# Changes to a minibinder against a regulator of ribonuclease activity B domain

The target was a regulator of ribonuclease activity B domain-containing protein from Betaproteobacteria.

Target sequence: MFSNIRTKTKWDVDGPLLWGYFFFDQNLNKLKQAASELQGSGYRVVGLEQVEGKHFFRLHVEKVEAHTPKSLYARNNELYLLAERLSIVSYDGMDVGPAPAASK

Starting binder sequence: SNARPGRINYTLDLKYLLFMSDPEFLAYLHLRSVLRRVFYENPGDKRIERELVESLKRVRKEGVDVKKIIRSVIEGEKNPKLKDFLKRVLSSLN

In silico complex, binder last:
């Protein structure tokens, strides 16, 4: 992952990037609870929408943060434990992109 | 939002969602999530890997094609250490 980002992009892979995190469940209210808790921890909710043609919802949250392999491992574990605690079917993983322009 | 340009995505490929029934998709999502969680929580713990394999054998006896699901998860996985873990689990189901 990190070597792929270094070789394929001009991003500062060791600095802040825009990390997205994704969850799936059939119960919209469980995902609303996860979104609320994550917002309280500095995540932004990008979307919470039904998966087309399925009785499932997808939660997409994001956070600007720097990661090493170790800290990303720890982040994934935290999100798996959140999903387990709220009985959410899946924490599915992440995406990553360049950090947005400096905030106000 | 989901397909923003210039991003690198390490989540499942949504095209598989279009062709699965709801029960198949539920089994796929849940098993994918459990396998990945075991990897991230307990890297290298052979006892927990053995317990996982025994649980998967029980799930297989219930009629779930566990090997097919694991192969699909391996094919979509970009993390080489996680791929190696999943290949070990798959091999242990023989």
């Amino acid at each position: 992952m990190f070597s792929n980002i270094r070789t394929k992009t001009k991003w500062d892979v060791d600095g802040p990037l825009l990390w997205g995190y994704f969850f799936f469940d059939q119960n919209l209210n469980k995902l609303k609870q996860a979104a609320s808790e994550l917002q309280g921890s500095g995540y932004r909710v990008v979307g919470l929408e039904q998966v087309e043609g399925k009785h499932f919802f997808r939660l997409h949250v994001e956070k600007v943060e720097a990661h090493t392999p170790k800290s990303l491992y720890a982040r994934n574990n935290e999100l798996y434990l959140l999903a387990e605690r709220l009985s959410i079917v899946s924490y599915d993983g992440m995406d990553v992109g360049p950090a947005p322009a400096a905030s106000k | 939002s989901n397909a923003r340009p210039g991003r690198i995505n390490y989540t499942l490929d949504l095209k598989y969602l279009l062709f699965m029934s709801d029960p198949e998709f539920l089994a796929y999502l849940h098993l994918r999530s459990v396998l990945r969680r075991v990897f991230y929580e307990n890297p290298g713990d052979k006892r927990i890997e053995r317990e996982l394999v025994e649980s998967l054998k029980r799930v297989r006896k219930e009629g779930v094609d566990v090997k097919k699901i694991i192969r699909s998860v391996i094919e979509g996985e970009k993390n080489p250490k996680l791929k190696d873990f999943l290949k070990r689990v798959l091999s242990s189901l023989n």

All structures and effects on binding below are computed predictions, presumably reasonable estimates but not measurements.

Trial 1. For I8L, Y16K and L18S together, predicted binding increased over the starting design. In the binder's first strand, leucine kept isoleucine's contacts with target I5 and W11 and its backbone hydrogen bond to target V96. In the first helix, position 16 made no lasting contact before or after, while the backbone of S18 gained a hydrogen bond to target K54. Binder T11 also formed hydrogen bonds to target D92 and M94. These added bonds may explain the gain, though no single change could be credited. All three were carried forward.

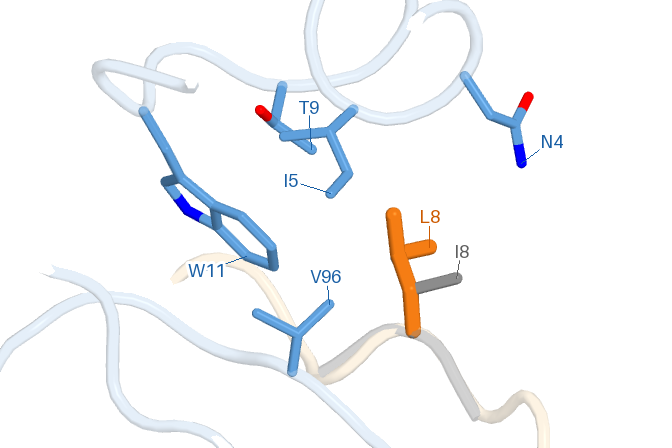
I8L, with the old side chain in gray, the new one in orange, and target N4, I5, T9, W11 and V96 in blue. The close-ups each come from a single predicted structure, whose polar contacts are dashed; a bond that most other predictions lack is treated as absent in the text.

Trial 2. The Y10W and L14D variant seemed to have about the same predicted affinity as the running best. On the strand, tryptophan gave up tyrosine's hydrogen bond to target N4 but reached the hydrophobic target residues I5 and V96. In the first helix, aspartate exchanged leucine's contact with target F24 for a salt bridge to target R58. Gains and losses may have cancelled, and neither change was kept.

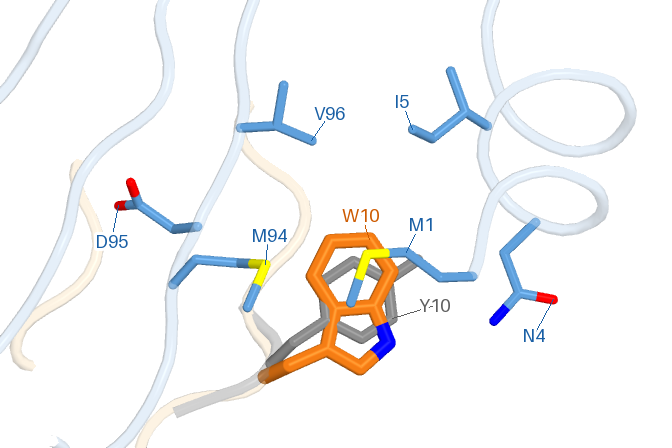
Y10W with target M1, N4, I5, M94, D95 and V96.

Trial 3. For the N9V and D22Y variant, predicted affinity declined sharply, and the binder could not be placed reliably. Strand residue N9 had only grazed the target, whereas D22, early in the binder's second helix, had rested against target K54, H55 and F56 and hydrogen-bonded to the H55 backbone. A bulky ring may suit that site poorly, but its effect was not isolated. Both changes were dropped.

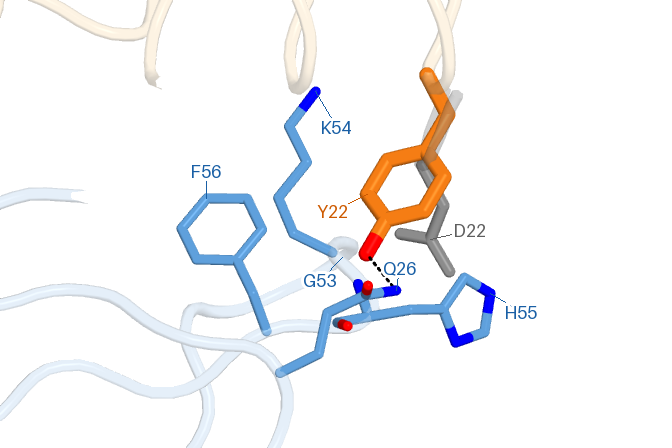
D22Y with target Q26, G53, K54, H55 and F56.

Trial 4. L14M with R32P was predicted to be a setback and was not retained. Binder position 14 lost its contacts with target F24 and V51, position 32 lost its salt bridge to target D92, and the binder shifted on the target. Proline lacks the backbone hydrogen that a helix needs and may have distorted the second helix, although the methionine could also have contributed.

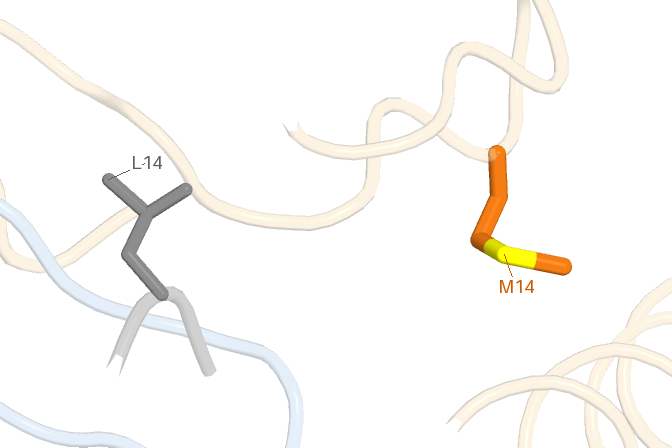
L14M, with the old binder overlaid on the new pose and no target residue near enough to draw.

Trial 5. With the running best as the baseline, P5E and L29R greatly lowered predicted affinity. No dependable binding arrangement emerged, and both were discarded. Binder P5 had sat in a loop without a persistent contact, but L29, in the second helix, had nestled among target F24, F56, V89 and S90. Placing a charge in this mostly hydrophobic patch was the likelier cause.

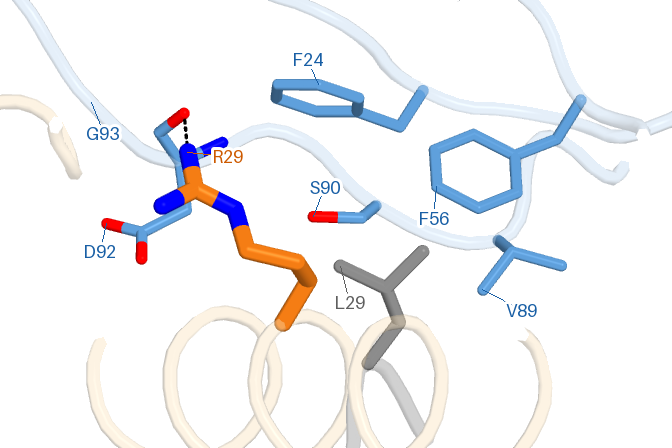
L29R with target F24, F56, V89, S90, D92 and G93.

Trial 6. As far as predicted binding went, R4E with D22L was strongly detrimental and was not kept. Binder loop position 4, previously free, now met target K10 and hydrogen-bonded to target W11. Position 22 left target K54, H55 and F56 for target Y73 as the binder moved. Leucine's side chain cannot reproduce aspartate's hydrogen bond to the target H55 backbone, so the loss of that anchor may have allowed the shift.

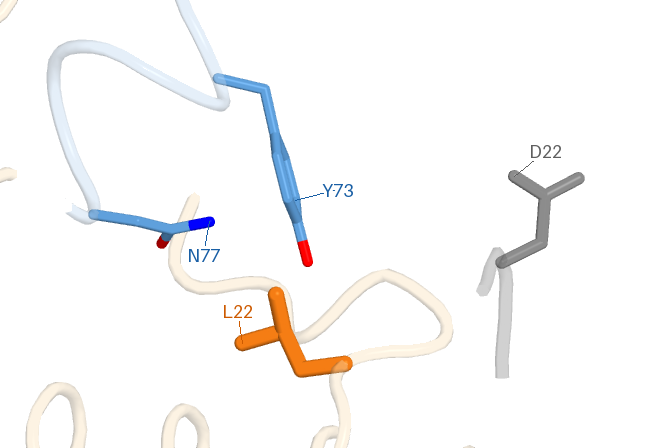
D22L with target Y73 and N77, the old binder overlaid on the new pose.

Trial 7. The predicted effect of L26K and R37Y, both in the second helix, was an increase in binding. Lysine lay against target F56 and V89 as leucine had, presumably through the hydrocarbon part of its side chain. Tyrosine replaced a salt bridge to target E84 with contacts to target Y80 and L81, a helical surface that plausibly suits an aromatic ring. Binder L29 gained a backbone hydrogen bond to target S90, while T11 lost the bonds acquired in trial 1. The two changes, not tested separately, entered the running best.

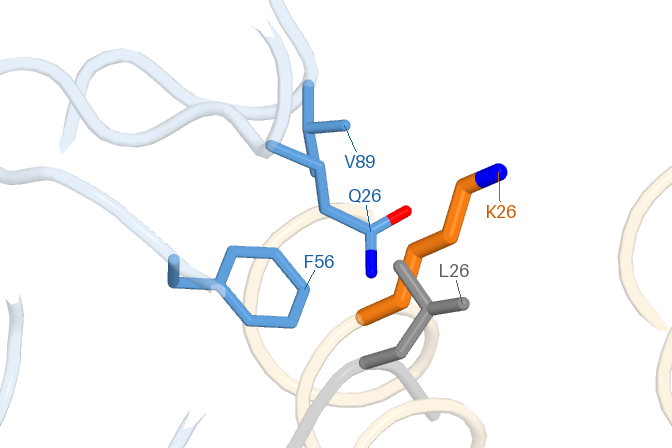
L26K with target Q26, F56 and V89.

Trial 8. The R32P variant's predicted affinity appeared far lower than that of the running best, and it was rejected. Arginine had leaned on target D92 and formed a salt bridge with it; with proline, the binder's placement became uncertain. This change was therefore damaging by itself, probably because it disrupted the helix that carried much of the interface.

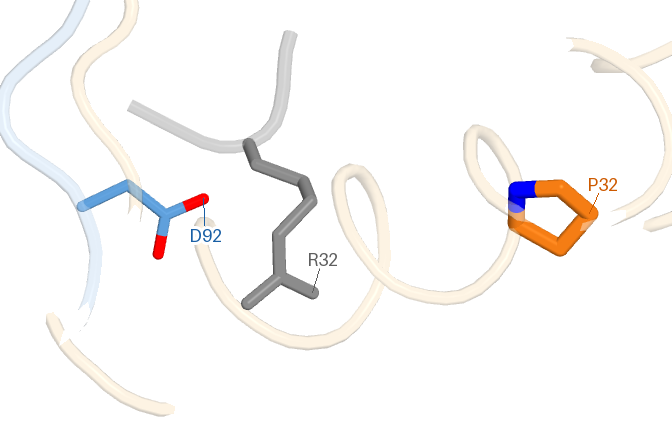
R32P with target D92, the variant overlaid on the earlier design's pose.

Trial 9. For the R7Y variant, modelled affinity improved. In the binder's opening loop, arginine had formed a salt bridge with target D95 and a hydrogen bond to the backbone of target L18. Tyrosine gave up both, stayed against target D95, V96 and G97, and extended to target P98. Binder L8 also gained side contact with target V96. A flat ring apparently suited this stretch better than a flexible, charged side chain, and the change was carried forward.

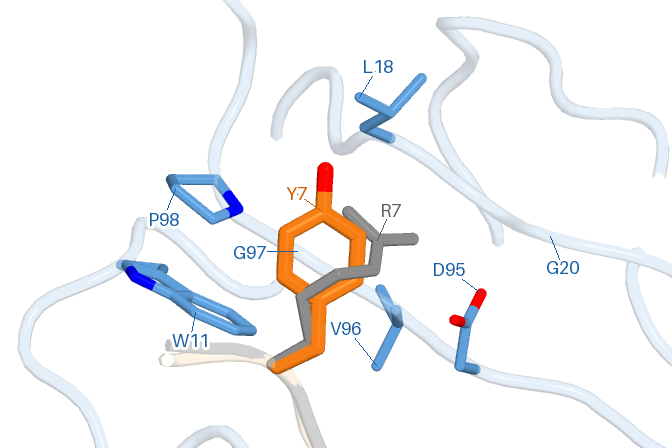
R7Y with target W11, L18, G20, D95, V96, G97 and P98.

Trial 10. F25M with Y37H was a likely setback for predicted binding. In the second helix, methionine retained target K54 and F56 but lost phenylalanine's contact with target V51. Histidine kept target Y80 and hydrogen-bonded to target N77, but no longer reached target L81. Reduced hydrophobic coverage at either site may have outweighed the new bond, and the running best stood.

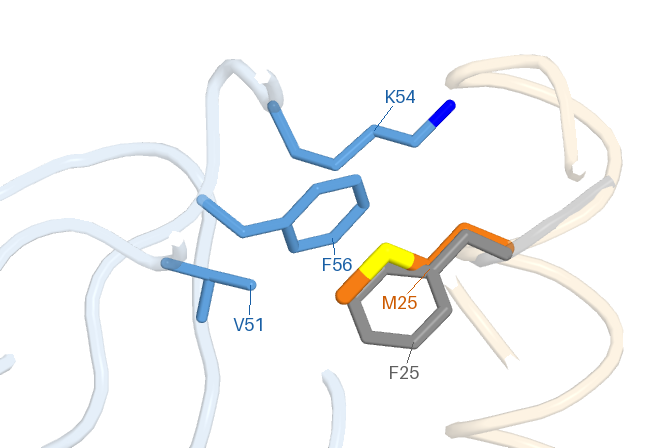
F25M with target V51, K54 and F56.

Trial 11. Relative to the running best, K26R, L29F and H30E lowered computed affinity severely, leaving no well-defined complex. All three altered the second helix where it covered target F24, F56 and V89. Phenylalanine may have been too large for leucine's place, and glutamate could not donate a hydrogen bond as binder H30 probably had to the target V89 backbone. The causes could not be separated, and none of the changes was kept.

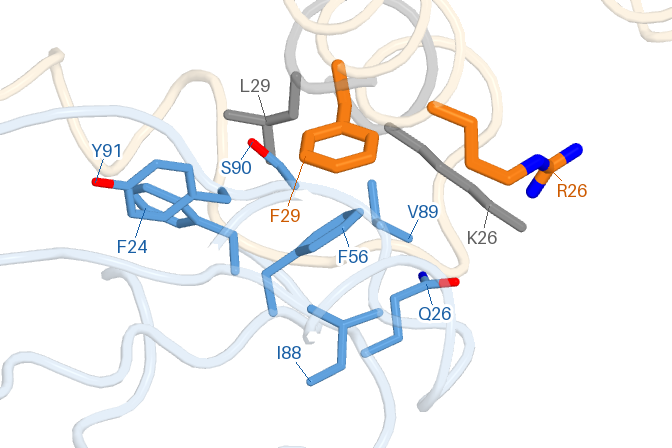
L29F and K26R with target F24, Q26, F56 and I88 to Y91, the variant overlaid on the earlier design's pose.

Trial 12. In terms of predicted binding, R32K with S72I was beneficial, and both joined the running best. Lysine remained against target D92 without arginine's salt bridge, which suggested that the earlier proline had cost more than a charge pair. Position 72, in the binder's fourth helix, had no lasting target contact in either form. Elsewhere, binder L12 lost target D92, and binder Y37 lost target N77 and L81. The contacts did not explain the gain.

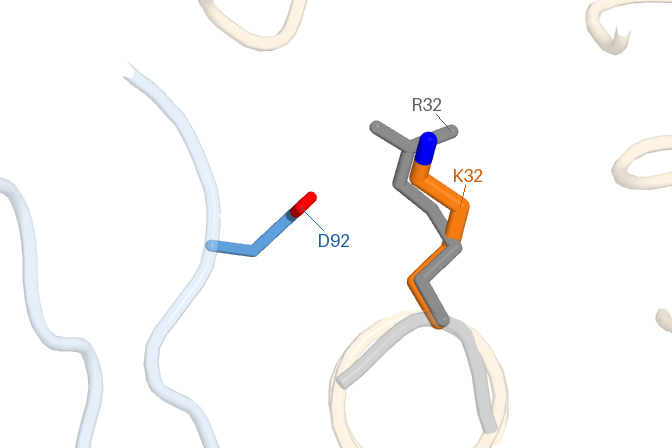
R32K with target D92.

Trial 13. The computed result of G6I and K26M was a large decrease in binding, and neither was retained. Methionine kept lysine's contacts with target F56 and V89 and added target Q26. In the opening loop, glycine had only brushed target W11 and P98; isoleucine settled on target D95, while binder Y7 lost target D95 and V96. A branched side chain in place of flexible glycine may have pushed the loop out of its favored shape.

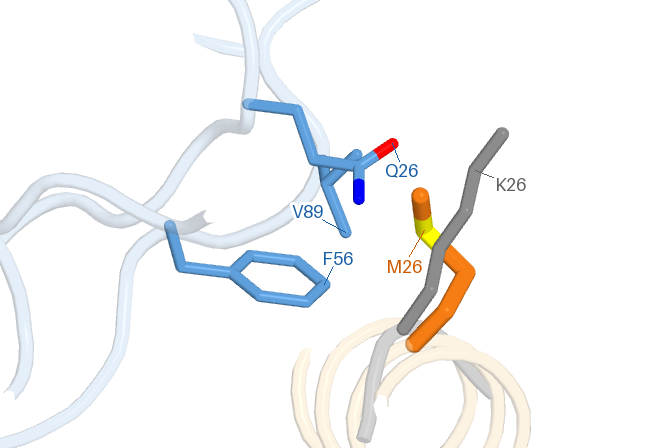
K26M with target Q26, F56 and V89.

Trial 14. The H30K and R36I variant appeared weaker than the running best in predicted affinity and was set aside. In the second helix, isoleucine kept arginine's contact with target N76 and added target Y91 and D92. Lysine, however, lost histidine's hydrogen bond to the target V89 backbone and scarcely reached that residue. That loss may have mattered more than the added contacts.

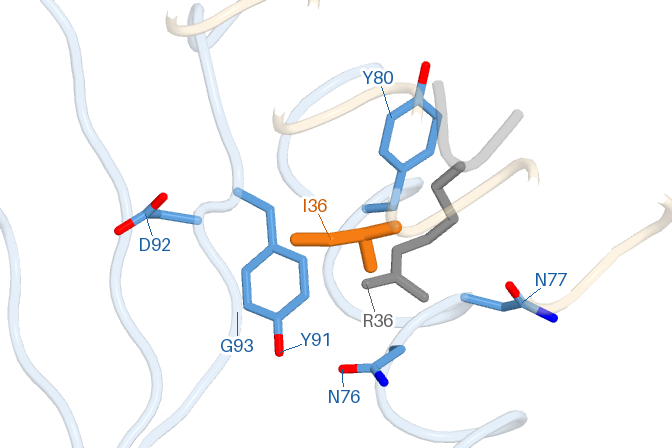
R36I with target N76, N77, Y80, Y91, D92 and G93.

Trial 15. For the L12D and S33F variant, expected affinity fell steeply, and no reliable placement was found. Binder loop residue L12 had covered target F24, a poor partner for a carboxylate. In the second helix, S33 had fitted against target S90 and hydrogen-bonded to the target Y91 backbone, probably leaving little room for a ring. Either change could have been responsible, and both were dropped.

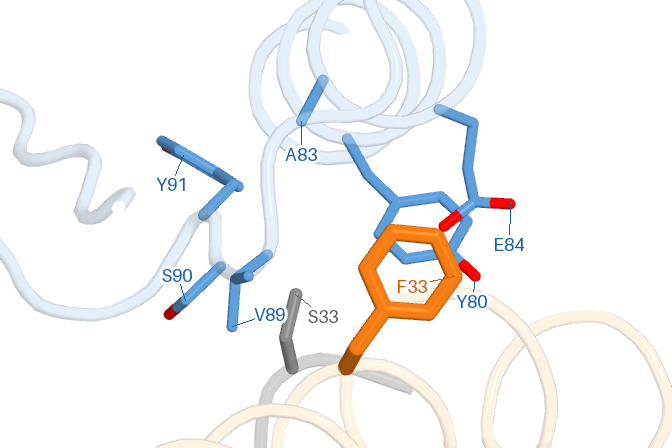
S33F with target Y80, A83, E84, V89, S90 and Y91, the variant overlaid on the earlier design's pose.

Trial 16. R4I, L14M and D22E were predicted to be a major setback and were not kept. By this stage, binder R4 formed salt bridges with target E62 and D95 and a hydrogen bond with target H60, all of which isoleucine lost. Methionine still touched target F24, and glutamate kept the bond to the target H55 backbone while trading target F56 for K54. Removing the arginine was the most evident, though unproven, cause.

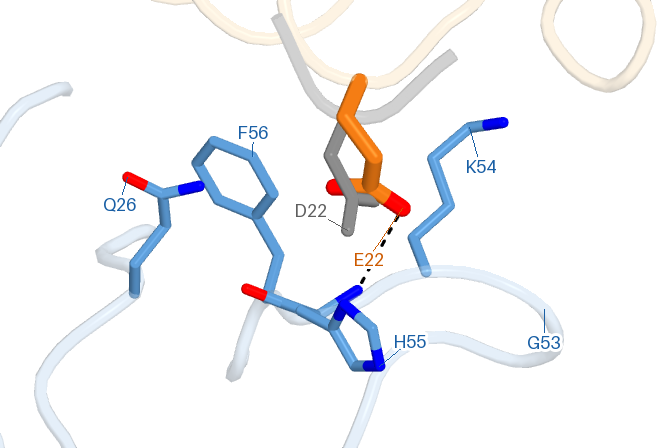
D22E with target Q26, G53, K54, H55 and F56.

Trial 17. Against the running best, N9D, L29F and H30L greatly reduced predicted affinity, and the binder had no settled position. Binder N9 had been marginal to the interface, whereas L29 had lain on target F24 and F56, and H30 had bonded to the target V89 backbone. As in trial 11, crowding at position 29 or removal of the histidine offered a plausible explanation. The changes were discarded.

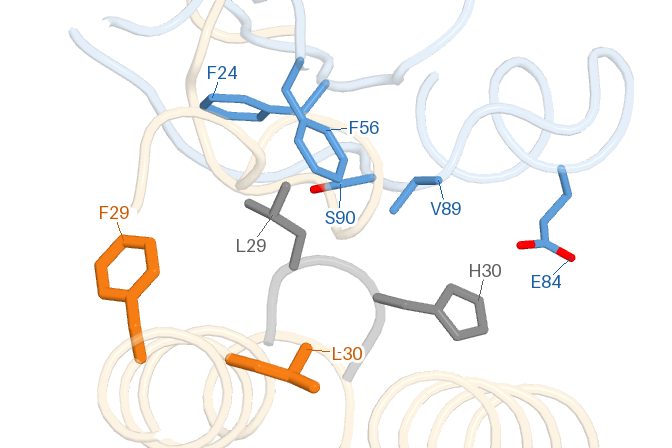
L29F and H30L with target F24, F56, E84, V89 and S90, the variant overlaid on the earlier design's pose.

The best design overall came from trial 12 and carried R7Y, I8L, Y16K, L18S, L26K, R32K, R37Y and S72I. It was predicted to bind far better than the starting design, with a confidently modelled interface.

Final binder sequence: SNARPGYLNYTLDLKKLSFMSDPEFKAYLHLKSVLRYVFYENPGDKRIERELVESLKRVRKEGVDVKKIIRIVIEGEKNPKLKDFLKRVLSSLN

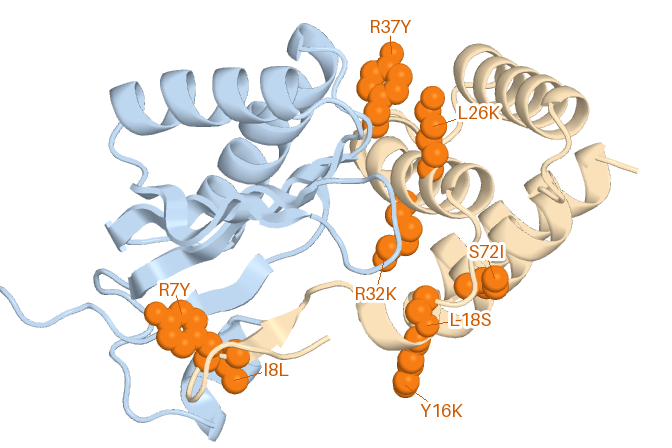
The final complex, with the target in pale blue, the binder in pale orange and the side chains that differ from the start as orange spheres.

The predictions favored a binder that held this target mainly through a short strand with its flanking loops, and a long helix. The backbones of binder L8 and Y10 paired with target V96 and M94, with the aliphatic side chain at 8 against target I5 and W11. The preferred loop had arginine at 4 for target E62 and D95, glycine at 6, and tyrosine at 7, the only gain traced to a single change. Binder leucines at 12 and 14 covered target F24.

Along the second helix, the favored designs placed F25, L29 and the stem of K26 around target F56, and tyrosine at 37 against target Y80. Compact polar side chains at binder 22, 30 and 33 hydrogen-bonded to the target's backbone. The predictions argued directly against proline at 32. Less certainly, because the changes came in groups, they argued against charge at 12 or 29, added bulk at 6, 29 or 33, and replacing binder R4, D22 or H30.